# Fitting a helix to a PemK/MazF toxin

Strands and loops at this site place greasy side chains right beside polar and charged ones. A binder has to cover the former while giving the latter either a partner or access to water. The target is a type II toxin-antitoxin system PemK/MazF family toxin from Companilactobacillus, and the binder is an 88-residue helical miniprotein that meets it with its second helix.

The target sequence: MIEQGAIIYIDFEPHSGHEMGGHDSKNGNIRRPMVVISNNRYNDQTGLVLGMGVTSNSKMLENNNLFVPFADQISGVKGMISTINFSCFDFDTRNGKVVGKVSEIVLNKLLKNANFILSNK

The starting binder: SLLKELKKLLKEFEKLAEKFKKSVLEGEDMKSEDVKKTLWDALMDHAMFEQMAEQILKDPNVPKSKIKKVIKEMNKSMKKFEKFLASR

Every structure here is a prediction, and every effect on binding is computed from those models, with nothing measured. Each step edits the binder and is compared with the current lead, the best design up to that point.

## 1. E82Q

E82 sits on helix 3, with no lasting target contact. How does E82Q affect predicted binding? It hardly moves, so the starting design remains the lead. Q82 also stays clear of the target, which probably explains why the lost charge matters little.

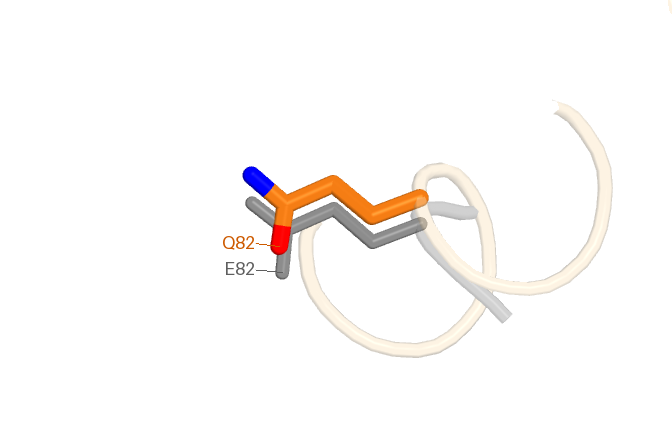
E82Q, with no target residue near enough to draw; close-ups show old side chains in gray, new ones in orange and target residues in blue. These views use one predicted model apiece and draw its polar contacts as dashes; a bond that most other predictions lack is treated as absent in the text.

## 2. L43R/A47G/M48L

On helix 2, L43 rests on target P69 and M80, A47 on P69 and F70, and M48 on A71 and Q73. Is L43R/A47G/M48L predicted to bind worse than the current lead? Yes, far worse, and no reliable complex emerges. Glycine removes a packing methyl group and tends to loosen helices, but the three effects cannot be separated.

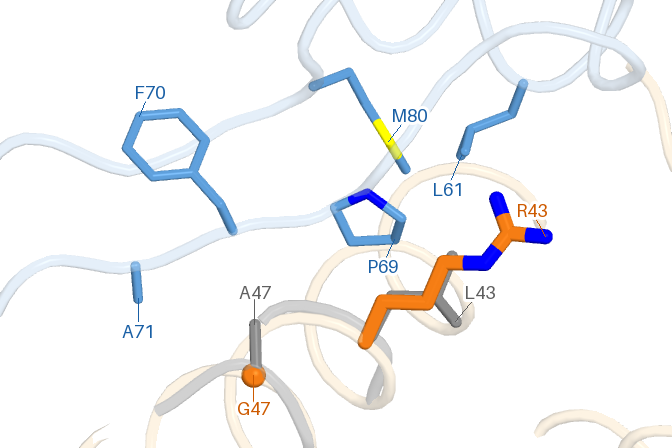
L43R and A47G laid onto the earlier pose, beside target P69, F70 and M80.

## 3. L43I/Q51S/Q55N

L43 covers target P69 and M80, Q51 hydrogen-bonds to target D72, and Q55 has no regular partner. Can we order L43I/Q51S/Q55N without expecting to lose binding? Yes, predicted binding improves, and this becomes the current lead.

I43 keeps the same partners. S51 lies against target D72 and hydrogen-bonds to the backbone of Q73, while N55 also bonds to Q73. Shorter polar side chains may let the helix settle against this loop, though no single edit can claim the gain.

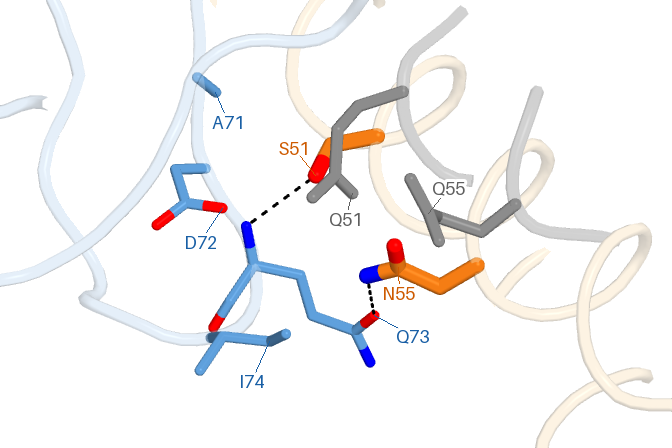
Q51S and Q55N beside target D72, Q73 and I74.

## 4. M52Q

M52, on helix 2, leans on target Q73. Does M52Q compromise predicted binding? Yes, so it is dropped. Q52 still touches Q73, but a polar amide may make a poorer cover than methionine. Binder E54 also gains a bond to the backbone of target E104, at the price of bringing two negative charges together.

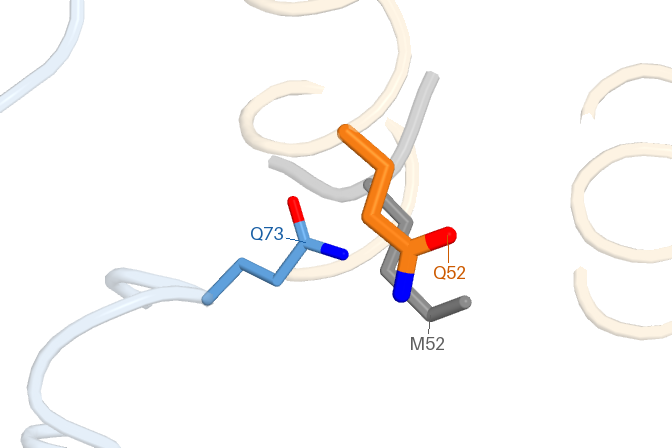
M52Q beside target Q73.

## 5. W40F/I43L/M48E

W40 spans target S56, S58, L61, G79 and M80. I43 meets P69 and M80, and M48 meets A71 and Q73. Does W40F/I43L/M48E favor binding or disfavor it? The model disfavors it, and the lead stands.

L43 keeps its partners, but the smaller F40 no longer reaches target G79. E48 trades its old contacts for a salt bridge to target K78, and binder N55 loses its bond to Q73. An exposed ion pair may be poor payment for that lost coverage.

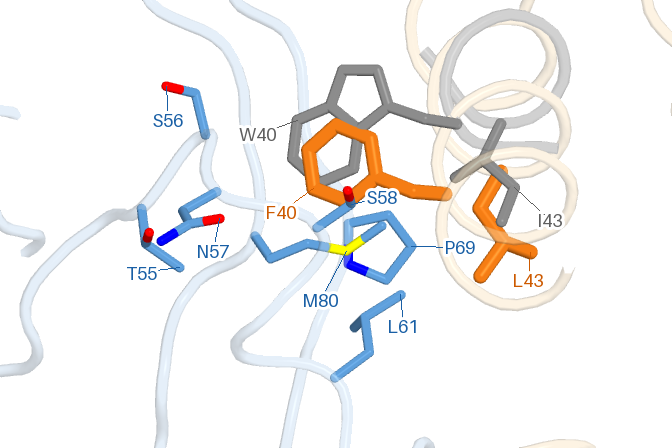
W40F and I43L among target S56, S58, L61, P69 and M80.

## 6. L39Q/E54M/N55D

Along helix 2, L39 touches target L61, E54 touches S103, and N55 bonds to Q73. After L39Q/E54M/N55D, is the binder expected to attach better? No, less well, so we keep the lead.

Q39 stays on target L61 and M54 finds I105, but D55 has no lasting contact, and binder S51 loses its backbone bond. Disrupting the bonds to target Q73 may outweigh any new packing.

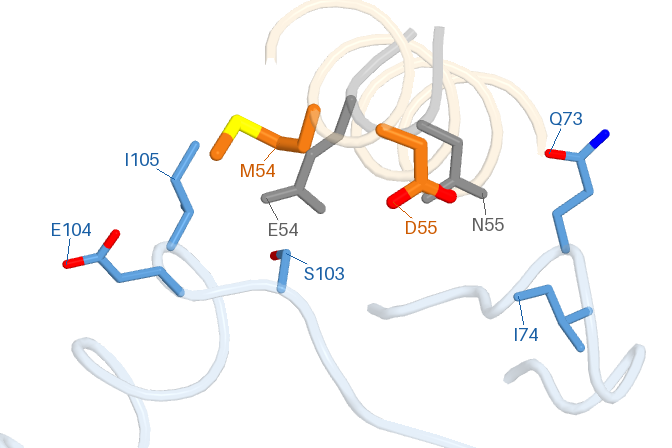
E54M and N55D near target Q73, S103 and I105.

## 7. I43R

I43 lies on target P69 and M80. What does I43R do to predicted binding? It is essentially unaffected, and I43 stays. R43 keeps P69 but loses M80. Arginine's long stem can probably pack while its charged tip reaches water, which suggests it was not the sole problem in step 2.

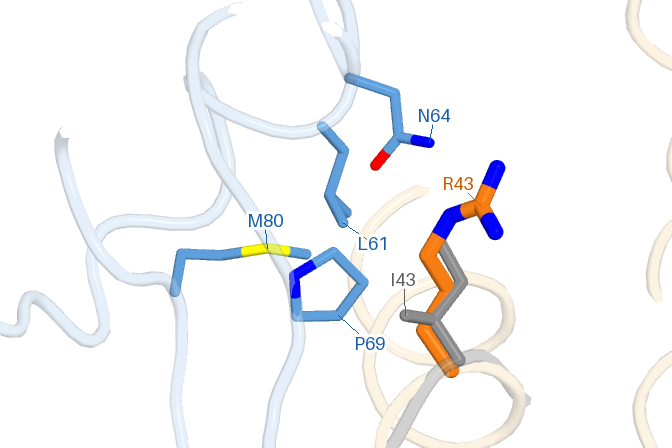
I43R near target P69 and M80.

## 8. K36L/W40Q/S51N

K36 only grazes target S58, K59 and L61. W40 covers the patch around L61 and M80, and S51 bonds to the Q73 backbone. Is K36L/W40Q/S51N a worse binder in the model? Yes, by a wide margin, with no trustworthy docking arrangement. Glutamine cannot match tryptophan's broad, flat surface, and asparagine may crowd serine's space. Either could contribute.

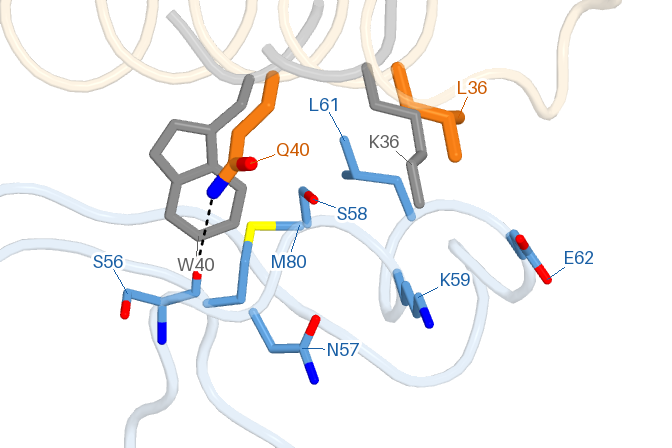
W40Q and K36L near target S58, K59, L61 and M80.

## 9. R88M

R88 ends the binder and has no stable target contact. Could we order R88M without worry? Yes, binding is predicted to hold steady, though the lead stays as it is. M88 finds no partner either, so the swap likely lies outside the working interface.

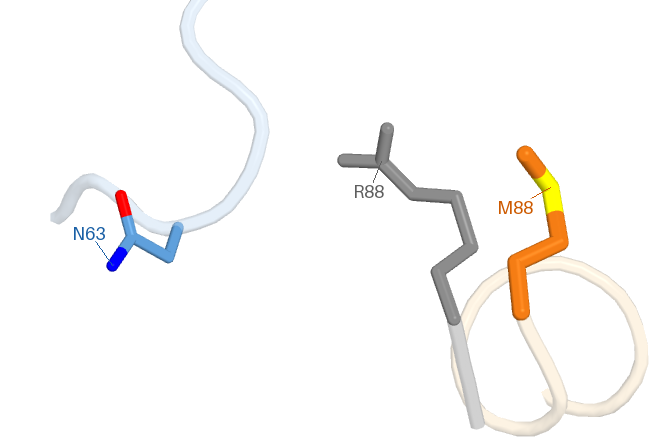
R88M with target N63.

## 10. L39F/M52L/E54K

L39 sits against target L61, M52 against Q73, and E54 against S103. Does L39F/M52L/E54K compromise computed binding? Yes, severely, and the variant is discarded. The model cannot place it with confidence, so there are no contacts to explain the loss. Added bulk, branching and charge reversal all remain suspects.

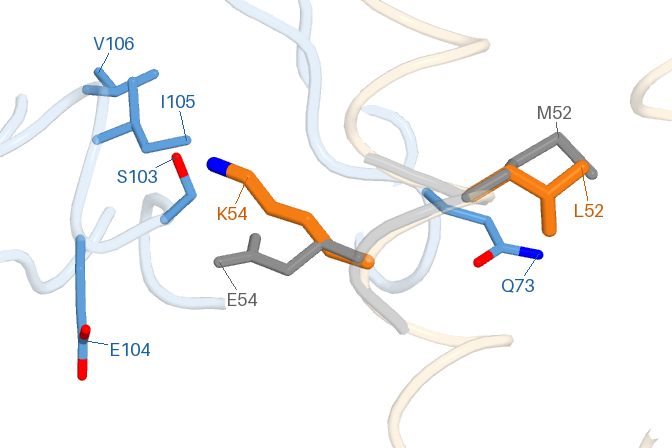
E54K and M52L laid onto the earlier pose, near target Q73, S103 and E104.

## 11. E54L

E54 touches target S103, next to the acidic E104. Does E54L help or hinder? It is predicted to help, and it becomes the current lead.

L54 packs against target I105. As a lone edit, this is clean evidence: leucine probably gains by burying nonpolar surface and removing a charge near E104. M54 reached the same partner in step 6, where the accompanying edits may have masked a benefit.

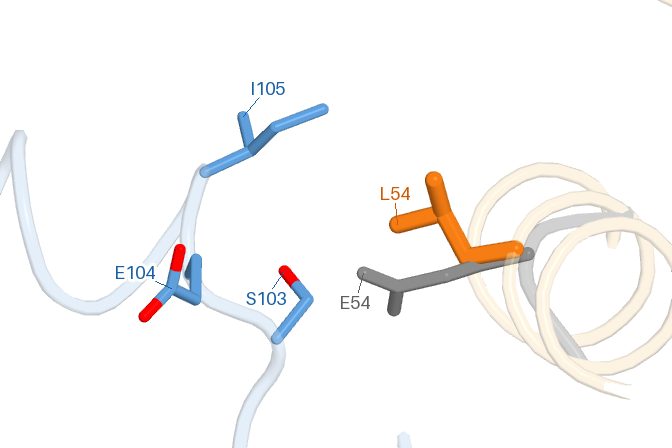
E54L beside target S103, E104 and I105.

## 12. F20V/M30A/I43L

F20 on helix 1 and M30 in a loop have no consistent target contacts, while I43 covers target P69 and M80. Should F20V/M30A/I43L attach better? Yes, according to the prediction, and all three edits carry forward.

V20 and A30 remain off the interface, and the restored L43 has the same partners. The contacts do not explain the gain, although leucine does generally suit helices better than isoleucine.

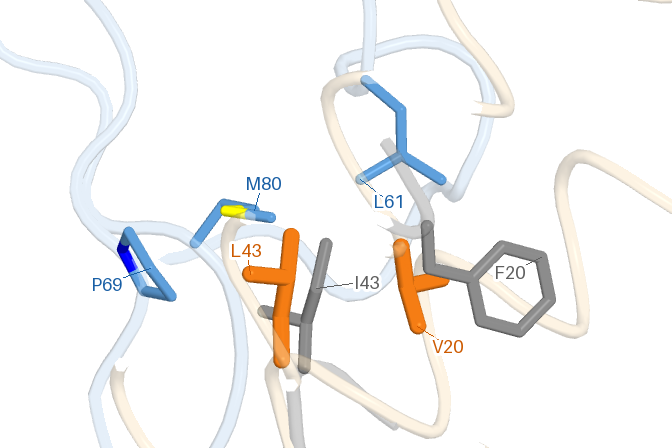
I43L and F20V, with target L61, P69 and M80.

## 13. L39R/L54A/N55Q

L39 and L54 pack against target L61 and I105 respectively, and N55 bonds to Q73. How does predicted binding respond to L39R/L54A/N55Q? It falls sharply, and the lead is unchanged.

R39 merely brushes target L61, A54 brushes S103 without reaching I105, and Q55 scarcely meets Q73. Binder S51 also stops packing against D72. The helix seems to lose its grip at both ends of the interface.

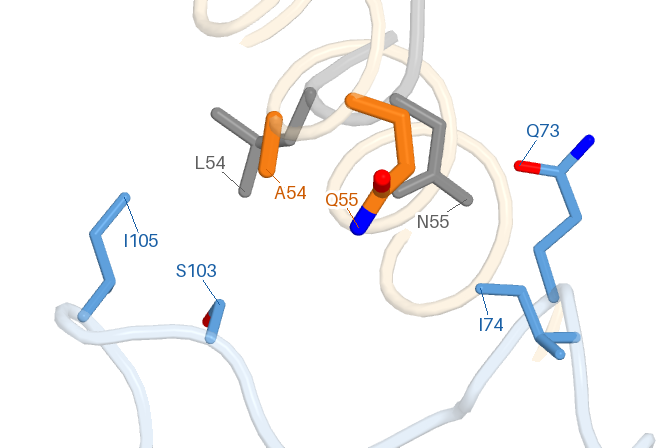
N55Q and L54A near target Q73, S103 and I105.

## 14. L25Q/A47D/E50Q

L25 on helix 1 touches target N63, A47 nestles against F70 and A71, and E50 lies on I105. Is L25Q/A47D/E50Q expected to bind worse? Yes, much worse, with no convincing bound model. Forcing aspartate's charge into alanine's snug, nonpolar spot is a plausible cause, though it is not tested alone.

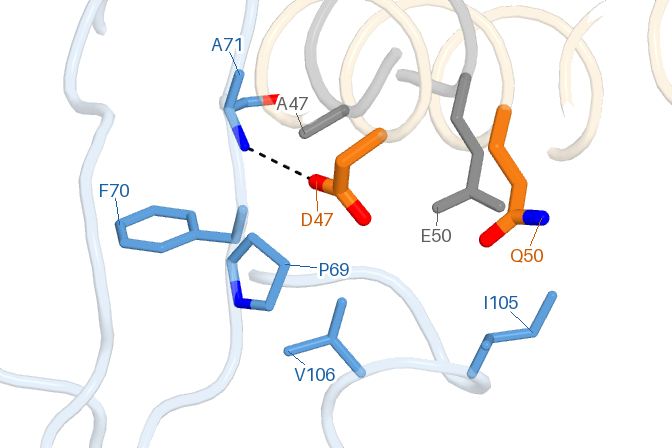
A47D and E50Q near target F70, A71 and I105.

## 15. L25T/K36W/W40H

L25 meets target N63, K36 grazes L61, and W40 spreads from the S56 loop to G79 and M80. Is L25T/K36W/W40H safe to order? No, predicted binding drops steeply.

The binder shifts position. W36 lands on target K78, while T25 and H40 only skim Q73 and H23 respectively. Binder L39, M44 and A47 lose contacts too. A tryptophan one turn away apparently cannot replace the one at 40.

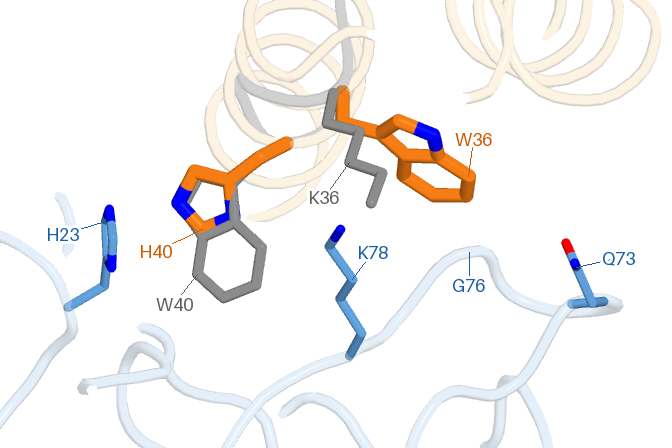
W40H and K36W near target H23 and K78, with the old binder laid onto the new pose.

## 16. K7E/S51Q/L54E

K7 on helix 1 has no regular target contact. S51 meets target D72 and the Q73 backbone, and L54 covers I105. Does K7E/S51Q/L54E compromise modelled binding? Yes, greatly, so it is set aside.

E7 stays off the target. Q51 hydrogen-bonds to target D72 and the backbones of A71, Q73 and K101, and E54 bonds to the backbones of E104 and I105. However, leucine's packing and binder N55's bond to Q73 are gone. Polar groups must shed water to make such bonds, so the exchange may be a net loss.

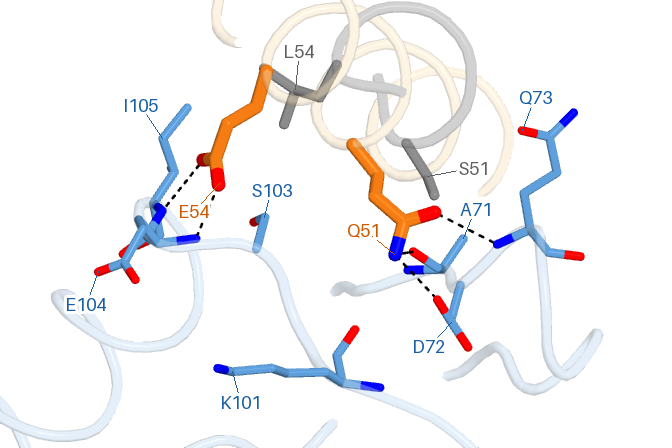
S51Q and L54E among target D72, Q73, K101, E104 and I105.

## 17. S51L

S51 tucks against target D72 and bonds to the Q73 backbone. Does S51L favor binding or disfavor it? The prediction strongly disfavors it, giving no dependable complex. Leucine is bulkier and has no side-chain hydrogen bond to offer, so this spot probably needs something small and polar.

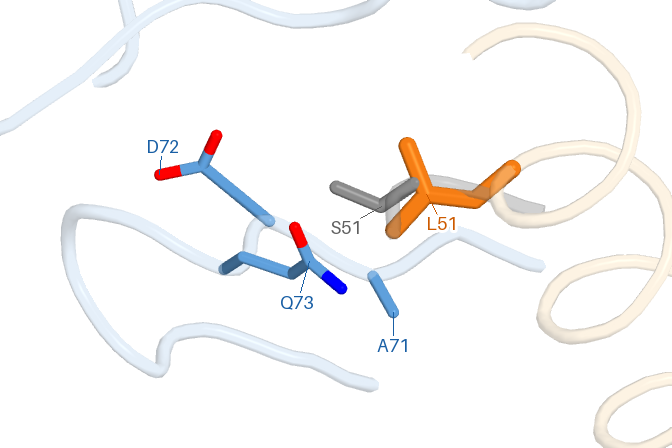
S51L beside target A71, D72 and Q73.

## What this target wants

The best design comes from step 12 and carries F20V/M30A/Q51S/E54L/Q55N relative to the start. Its interface is confidently modelled, and its predicted binding is far better.

Its sequence: SLLKELKKLLKEFEKLAEKVKKSVLEGEDAKSEDVKKTLWDALMDHAMFESMALNILKDPNVPKSKIKKVIKEMNKSMKKFEKFLASR

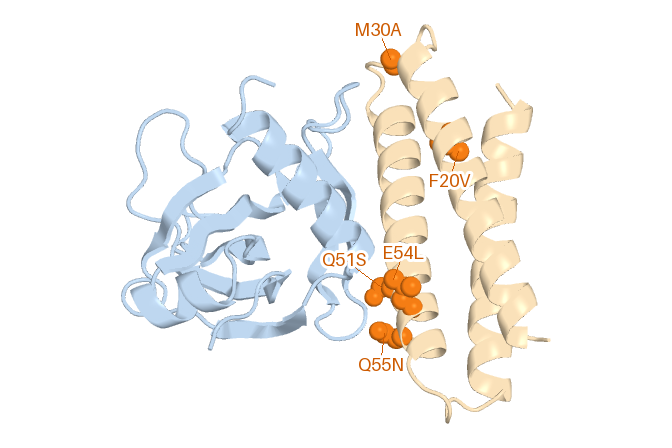
The final complex, with the target in pale blue, the binder in pale orange and side chains that differ from the start as orange spheres.

The predictions favor a largely nonpolar stripe along binder helix 2. W40 covers target S56, N57, S58, L61, G79 and M80, and every variant replacing it fares worse, though always alongside other edits. L39, L43, M44, A47 and M48 line the surface from target L61 across P69, F70 and A71. Position 43 is forgiving, accepting isoleucine or even arginine.

Around target D72 and Q73, the models prefer short polar side chains, S51 and N55, with M52 packed alongside. Beside target I105, they prefer leucine at 54 to glutamate.

They argue against shrinking W40, putting bulk at 51 or making 52 polar, and, less directly, against glycine or aspartate at 47. Extra hydrogen bonds and salt bridges do not appear to pay when they come at the cost of close packing.